Nanobody design against a tail protein from Deferrisoma camini

Target, the tail protein or possibly one domain of it: MPDFKELGDITVQPGDLTVPYTFGLPACSSAIANDGSIPYGTTISSVVVTAEKADGTVATGLVASSSVASNVVTVNLTYPSTGDGTYHLEFVCTLNTGAKIEFDFNRVKVRDR

Starting nanobody: QVQLQESGGGLVQPGGSLRLSCAASGDVSSIYRWGWYRQSPGKQRELVATIYSNGMLTHVYSVKGRFTISRENAKNAWYLQMNSLKPEDTGVYYCHALSRSGVHSWGQGTQVTVSS

This is the structural model for those sequences.
Amino acid sequence: MPDFKELGDITVQPGDLTVPYTFGLPACSSAIANDGSIPYGTTISSVVVTAEKADGTVATGLVASSSVASNVVTVNLTYPSTGDGTYHLEFVCTLNTGAKIEFDFNRVKVRDR
Amino acid sequence: QVQLQESGGGLVQPGGSLRLSCAASGDVSSIYRWGWYRQSPGKQRELVATIYSNGMLTHVYSVKGRFTISRENAKNAWYLQMNSLKPEDTGVYYCHALSRSGVHSWGQGTQVTVSS
């Protein structure tokens, strides 16, 4: 599982089957540590993953499905109908407290070859 | 060994805008996480927004679409653009940096007050 802080580009090509990618969302390691964005002692109850193109145009079809277990989100990606470009993923996390935190990942490269 | 200094706070009406700046000096080469936190009286300091060296962003959902964190690597500076400010955004805002060696650096804080 890739470290959230070290995650590099994700590449999606035409003809690829739907492929899972995992995102370890940074959680605080203790009640006094500020080494993550998810507060210590909280859990992610649900996540909604959406995509948009970096150039501001509509993104369609990139995110096939998603799931969360603990602080790890699995996103199933497939080649989007909106074609090549750089895409941003938005992870809207609802915590067990009802609070929401968003993580944005902007390194999804969709390209023909 | 890293010193952080905030600027840009002040008093603003609801719906107004402010831009906070954080300047870093000292041993800045190992910083991988840049952030902004805030603290209202009687509450714990809370995360507002962060940016990581790989480009990943985080923010508390209540600021989505209103606040934008950005970083200017050449100047060792990062910013929080705050638009559509609400009274509940009132608090002391702290910039924060985290190094790969686990060292936390905090600014002294800048007051943001949103009131009619």
């Amino acid at each position: 599982m890739p470290d959230f802080k070290e995650l590099g580009d994700i590449t999606v090509q035409p003809g690829d089957l739907t492929v899972p990618y995992t995102f370890g969302l940074p959680a605080c390691s203790s009640a006094i540590a500020n080494d993550g964005s998810i507060p210590y002692g909280t859990t992610i109850s649900s996540v909604v993953v959406t995509a948009e193109k970096a150039d501001g145009t509509v993104a369609t079809g990139l995110v096939a499905s998603s799931s969360v277990a603990s602080n790890v989100v699995t996103v199933n990606l497939t080649y989007p109908s909106t074609g090549d470009g750089t895409y941003h993923l938005e992870f809207v996390c609802t915590l067990n407290t009802g609070a929401k935190i968003e993580f944005d990942f902007n390194r999804v490269k969709v390209r023909d070859r | 060994q890293v010193q952080l200094q905030e600027s840009g706070g002040g008093l603003v009406q609801p719906g107004g805008s402010l831009r906070l700046s954080c300047a870093a000096s000292g041993d800045v080469s190992s910083i991988y996480r840049w952030g902004w936190y805030r603290q209202s009286p009687g509450k714990q300091r809370e995360l507002v927004a962060t940016i990581y060296s790989n480009g990943m962003l985080t923010h508390v959902y209540s600021v989505k679409g209103r606040f934008t964190i950005s970083r200017e690597n050449a100047k060792n500076a990062w910013y929080l653009q705050m638009n559509s400010l609400k009274p509940e955004d009132t608090g002391v805002y702290y910039c924060h940096a985290l190094s790969r060696s686990g060292v936390h650096s905090w600014g002294q804080g800048t007051q943001v007050t949103v009131s009619s």

The site centred on a target strand running from Lys100 to Phe105. Around it lay a short helix (Phe4, Lys5, Glu6), a loop spanning Ile32 to Ser37, and a neighbouring strand carrying Glu90 and Val92. The nanobody's CDR2 and adjoining framework paired with the central strand through backbone hydrogen bonds, while CDR1 and CDR3 reached the helix and loop. Residues are numbered sequentially along each chain, without an antibody numbering scheme.

All structures and binding effects here are model predictions, and experiments might show something different. Each round edited the parent sequence, meaning the best nanobody up to that point, and was judged against it.

Round 1. M56L on the binder sent predicted binding sharply down. Met56, in CDR2, had rested against the target's Phe4 and Phe105, whereas the leucine variant could not be placed reliably on the target. Both side chains are hydrophobic, so the difficulty may have been shape: branched leucine cannot bend between aromatic rings as methionine can. The parent sequence stayed.

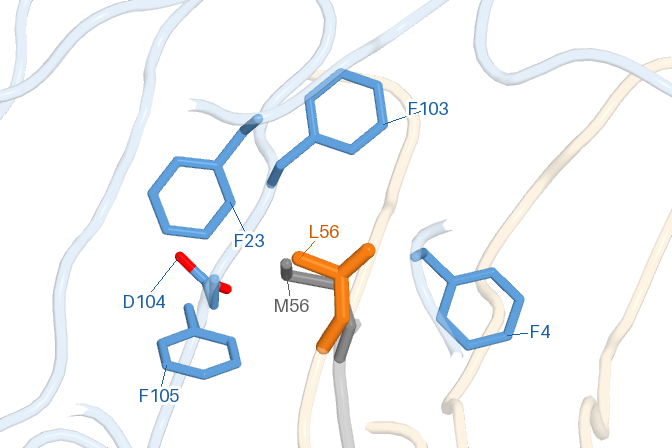
M56L near target Phe4, Phe103 and Phe105, with the old side chain gray, the new one orange and target residues blue. The close-ups each come from a single predicted structure, whose polar contacts are dashed; a bond that most other predictions lack is treated as absent in the text.

Round 2. Adding M56H+T58A was expected to make binding tighter. His56 kept methionine's two phenylalanine contacts, reached the target's Leu7 and Arg107, and hydrogen-bonded to the Phe4 backbone, as a flat ring with polar nitrogens can. Ala58 gave up threonine's bond to target Ser37 but still touched Phe103. Binder Gly55 gained a backbone bond to target Asn106, and binder His59 lost a side-chain bond to Glu102. Neither edit could be credited alone, and both entered the parent sequence.

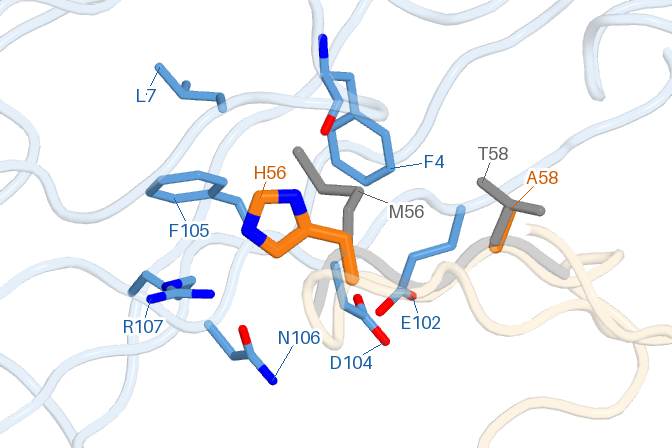
M56H+T58A with target Phe4, Leu7, Glu102, Phe105 and Arg107.

Round 3. The predicted effect of Y52D on binding was neutral. Tyr52, in CDR2, had leaned on the target's Phe4 and Lys5, while the short aspartate only grazed Phe4. A negative charge near Lys5 may have offset the lost packing, although no salt bridge appeared. Tyrosine was retained.

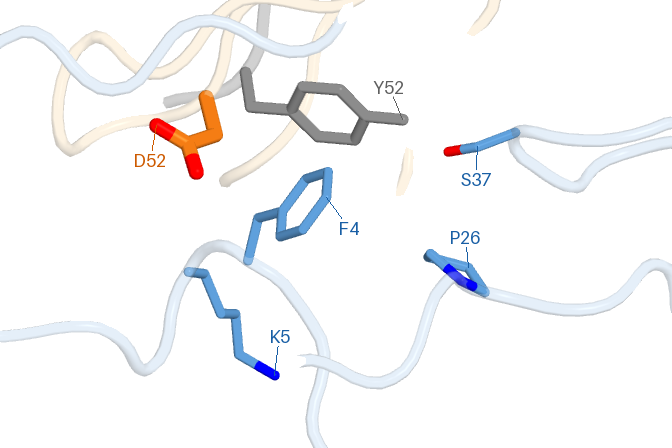
Y52D with target Phe4, Lys5, Pro26 and Ser37.

Round 4. With H104Q, binding to the target rose greatly, per the model. In CDR3, His104 had simply lain against target Asn34. Gln104 hydrogen-bonded to that residue and to the backbone of Ile32 and Ala33, and binder Arg33, Tyr37 and Leu98 also gained contacts with this loop. A flexible amide that both donates and accepts hydrogen bonds probably suited the loop's exposed polar groups. The edit joined the parent sequence.

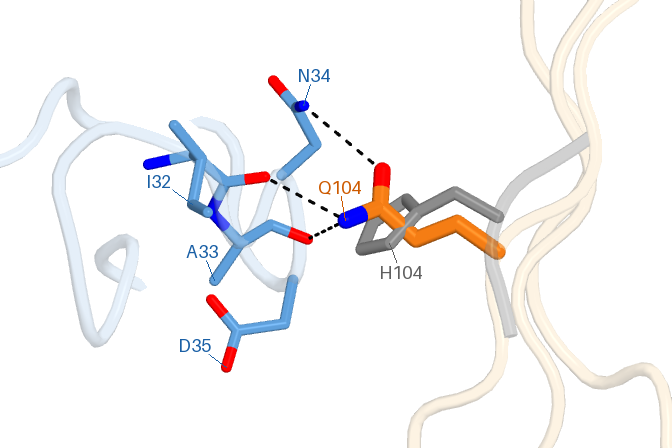
H104Q beside target Ile32, Ala33, Asn34 and Asp35.

Round 5. H56M on the binder left predicted binding flat. Methionine lost histidine's bond to the target's Phe4 backbone and its contacts with Leu7 and Arg107, but lay along Phe4, Phe103, Asp104 and Phe105. The two residues seemed to fill this spot comparably, which cautioned against attributing the gain of round 2 to histidine alone. His56 stayed.

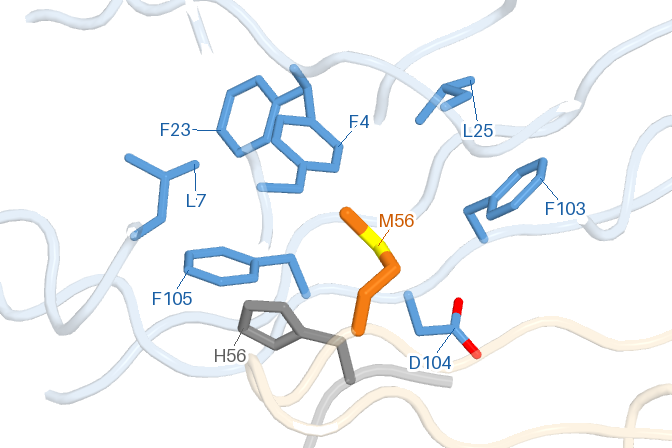
H56M among target Phe4, Leu7, Phe103, Asp104 and Phe105.

Round 6. Adding G55P was expected to make binding much weaker. Gly55, in CDR2, had made a backbone hydrogen bond to target Asn106, and with proline no dependable complex was modelled. Proline lacks a backbone NH and cannot adopt many conformations open to glycine, so it probably distorted the loop. The edit was dropped.

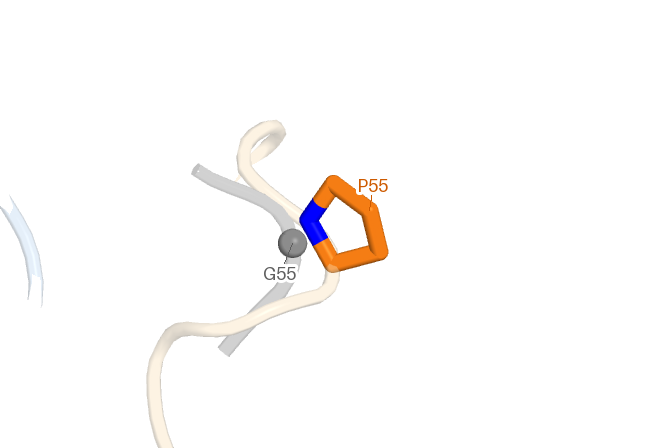
G55P, with no target residue near enough to be drawn.

Round 7. The computed effect of L57F was neutral. Leu57 of CDR2 had paired backbone to backbone with target Asp104, and phenylalanine preserved that bond while adding side-chain contact with the same residue. The useful interaction here appeared to belong to the main chain, and leucine was kept.

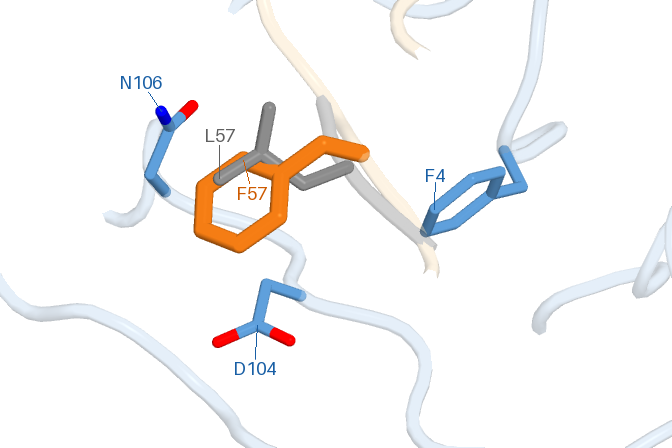
L57F near target Phe4, Asp104 and Asn106.

Round 8. With Y32K+L57W, modelled binding dropped steeply. Tyr32, in CDR1, had rested on target Lys5, whereas Lys32 found no lasting partner, and binder Asn54 lost its bond to the Lys5 backbone. Trp57 kept the pairing with target Asp104 and lay against it, much as phenylalanine had. This pointed toward position 32, though tryptophan's bulk could not be excluded. Neither edit was kept.

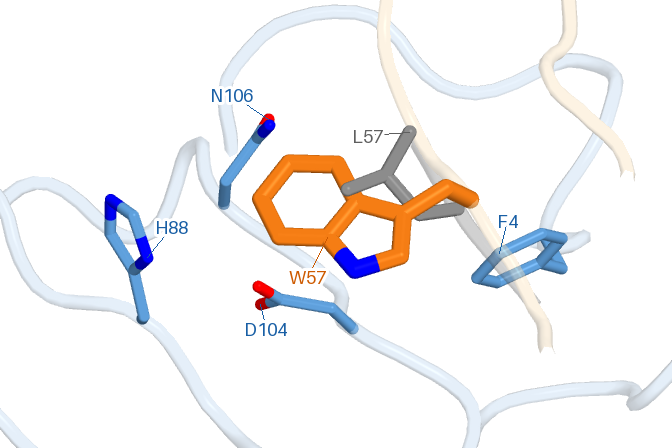
L57W with target Phe4, His88, Asp104 and Asn106.

Round 9. Y32L on the binder brought predicted binding down. Leucine did not maintain tyrosine's contact with target Lys5. Binder Arg33 also left target Gly36, and Gln104 lost its bond to the Ile32 backbone. An aromatic face can cradle a lysine side chain, and the shorter leucine probably could not substitute in this parent sequence, which stood unchanged.

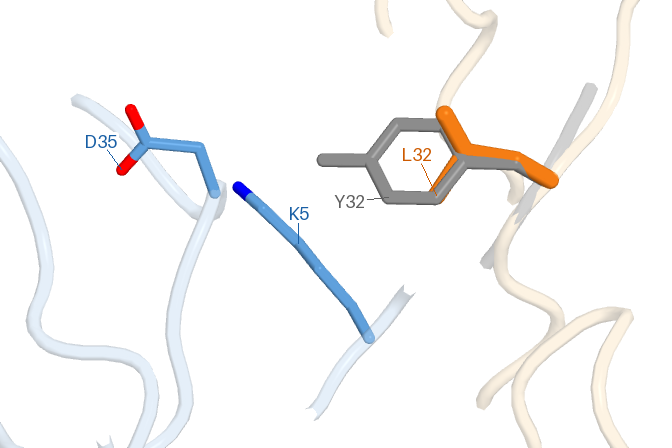
Y32L near target Lys5 and Asp35.

Round 10. Adding T50P was predicted to make binding far weaker. Thr50 had only brushed target Ser37, yet the proline variant had no trustworthy placement. So small a contact could not explain the loss. More likely, proline disrupted the binder strand leading into the CDR2 loop. Threonine stayed.

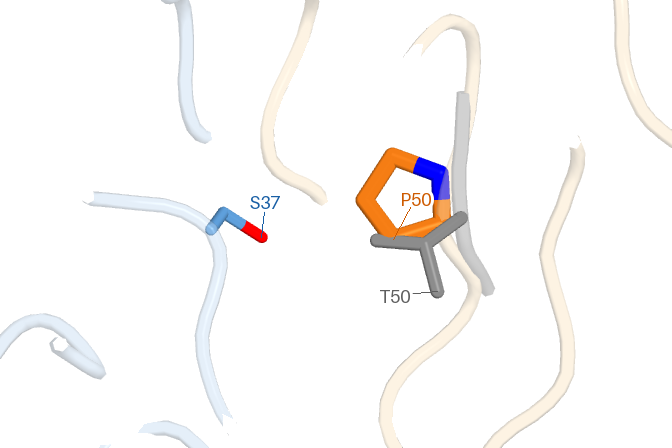
T50P, laid onto the earlier design's pose, beside target Ser37.

Round 11. The predicted effect of N54Y was neutral. Asn54, in CDR2, had hydrogen-bonded to the target backbone at Phe4, Lys5 and Leu7, and through its own backbone to Arg107. Tyrosine instead spread across Glu6, Leu7, Gly8 and Arg107, while binder His56 picked up a bond to the Leu7 backbone. Packing apparently compensated for the lost bonds, and the edit was not adopted.

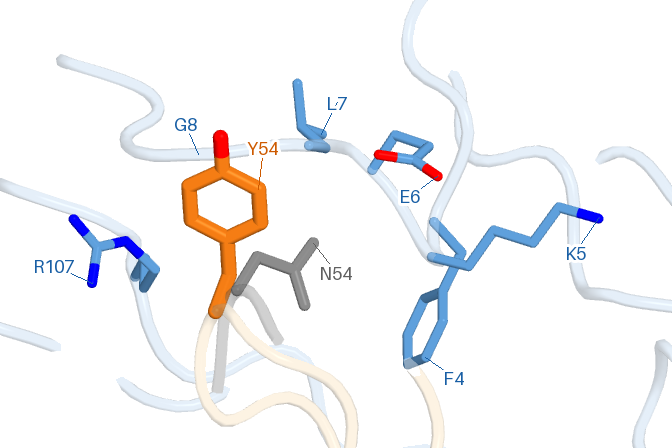
N54Y against target Glu6, Leu7, Gly8 and Arg107.

Round 12. With N54D, binding held steady, per the model. Aspartate lost asparagine's hydrogen bonds, touched target Phe4 and sat near the like-charged Asp3. Binder Tyr32 and Tyr52 also lost their contacts with the helix. These changes looked costly, so the contacts did not explain the even result. Asn54 remained.

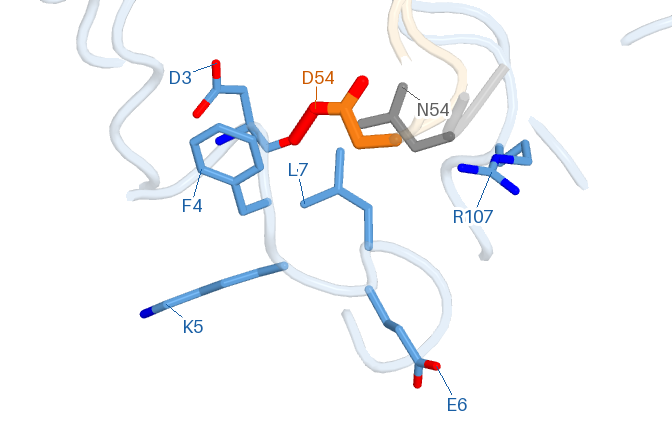
N54D with target Asp3, Phe4, Lys5 and Arg107.

Round 13. Y32P on the binder lowered predicted binding. Like leucine, proline failed to hold tyrosine's contact with target Lys5, and binder Asn54 lost its bonds to the backbone of Phe4 and Lys5. Removing the aromatic ring may have loosened the grip on the helix. The parent sequence was unchanged.

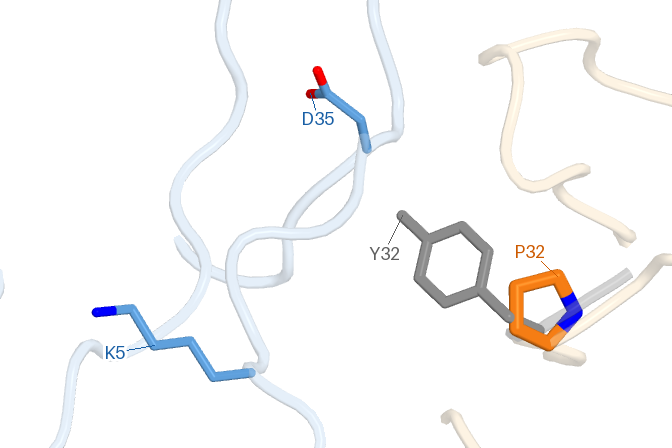
Y32P near target Lys5 and Asp35.

Round 14. Adding L57K+Q104H was expected to weaken binding greatly. Lys57 preserved the backbone pairing with target Asp104. Binder His104 touched the target's Asn34 and Asp35 but made none of glutamine's hydrogen bonds. Reversing round 4 was the likelier cause, although a cost from lysine remained possible. Both edits were discarded.

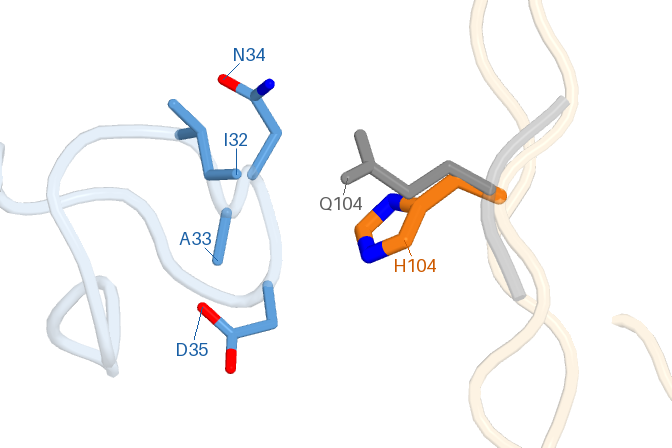
Q104H beside target Ile32, Ala33, Asn34 and Asp35.

Round 15. The computed effect of Y52H+A58T was strongly detrimental. His52 lost tyrosine's hold on the target's Phe4 and Lys5, while Thr58 touched Phe103 just as alanine had. Binder Tyr32, Asn54 and His56 each lost a contact too. Histidine offered neither tyrosine's reach nor aspartate's charge, but restoring threonine might also have hurt, and the two could not be separated. Neither was carried forward.

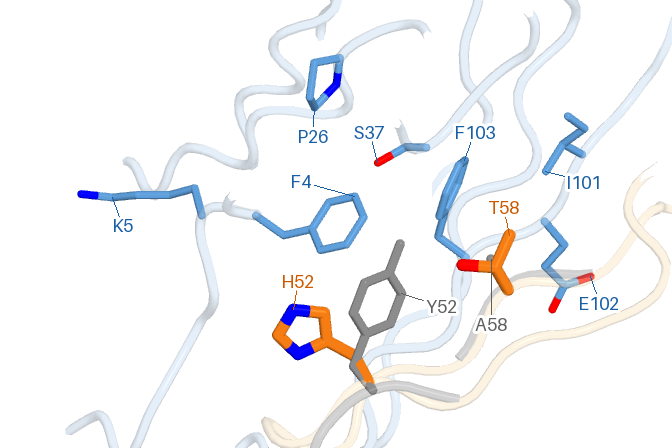
Y52H+A58T with target Phe4, Lys5, Ser37 and Phe103.

Round 16. With R33E, binding to the target rose, per the model. Arg33, in CDR1, had hydrogen-bonded to target Ser37 and to the backbone of Asn34 and Gly36. Glutamate instead lay against Lys5 and formed a salt bridge with it, while binder Tyr32 lost its contact with that lysine. Matching the helix's positive charge apparently outweighed several bonds to the loop. The edit entered the parent sequence.

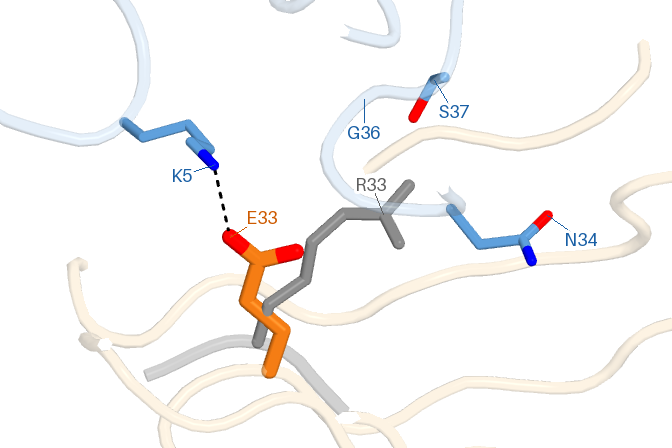
R33E with target Lys5, Asn34, Gly36 and Ser37.

Round 17. L98A on the binder took predicted binding down. Leu98, in CDR3, had pressed against target Asp35, which alanine was too short to reach, and binder Gln104 lost its hydrogen bond to Asn34. Leucine probably both covered the loop and helped position the glutamine, and it was retained.

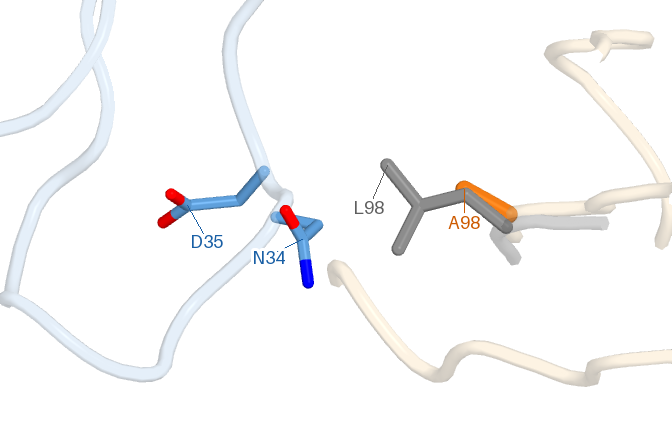
L98A beside target Asn34 and Asp35.

Round 18. Adding Y52R was expected to make binding much weaker. In this parent sequence, Tyr52 touched the target's Phe4, Lys5 and Pro26 and hydrogen-bonded to Ser37. Arginine kept only the Lys5 contact, and binder Asn54 and His56 lost contacts as well. Since aspartate had been tolerated earlier despite little packing, positive charge beside Lys5 was a plausible culprit. Tyrosine stayed.

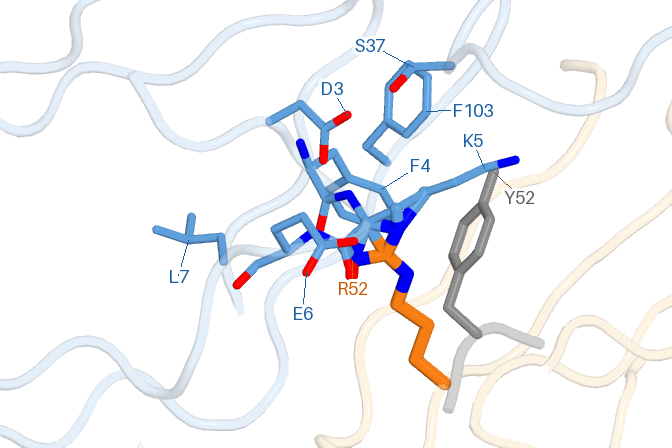
Y52R with target Phe4, Lys5, Ser37 and Phe103.

Round 19. The predicted effect of Y32R was neutral. Tyr32 by now only skimmed target Glu6, and arginine made no persistent contact. The contrast with rounds 9 and 13 suggested that position 32 mattered less once binder Glu33 had taken over Lys5, though those rounds had tested other residues. The edit was not kept.

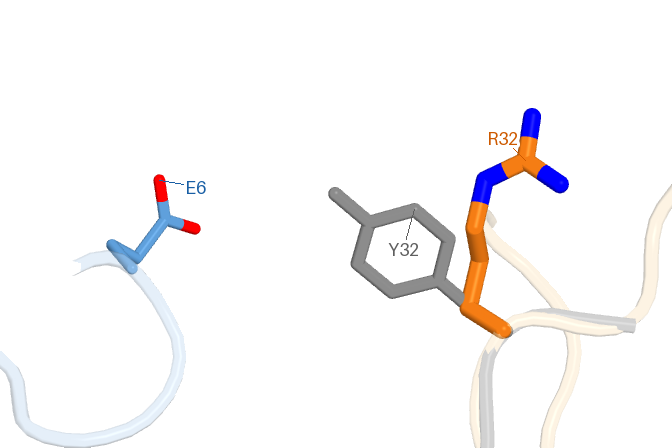
Y32R near target Glu6.

The best design carried R33E+M56H+T58A+H104Q. It was predicted to bind far better than the starting nanobody, with a confidently modelled interface.

Final nanobody: QVQLQESGGGLVQPGGSLRLSCAASGDVSSIYEWGWYRQSPGKQRELVATIYSNGHLAHVYSVKGRFTISRENAKNAWYLQMNSLKPEDTGVYYCHALSRSGVQSWGQGTQVTVSS

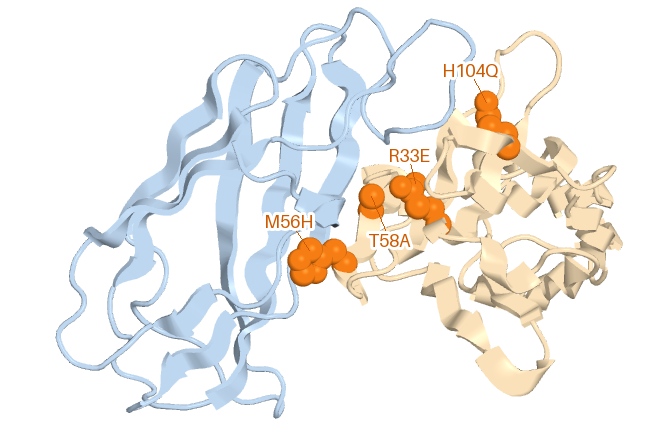
The whole final complex, with the target pale blue, the binder pale orange and side chains that differ from the start as orange spheres.

Taken together, the predictions favored a binder that paired with the target's strand and held the helix and loop beside it. Binder positions 57, 59 and 61 made backbone bonds to target Asp104, Glu102 and Lys100. Binder Lys64 formed salt bridges with Glu90 and Glu102, and Arg100 with Glu6, although edits never tested those pairs. Against the target's aromatic patch, the predictions favored histidine or methionine at binder position 56, with alanine at 58 in the best design.

At the helix, they favored glutamate at binder position 33 to meet Lys5, and tyrosine or aspartate at 52. At the loop, they favored glutamine at 104 for hydrogen bonding, supported by leucine at 98. Position 54 accepted asparagine, tyrosine or aspartate, and 57 leucine or phenylalanine. The changes to avoid, by prediction, were proline at 50 or 55, leucine at 56, arginine at 52, alanine at 98, and leucine or proline at 32 while its tyrosine still held the target's Lys5.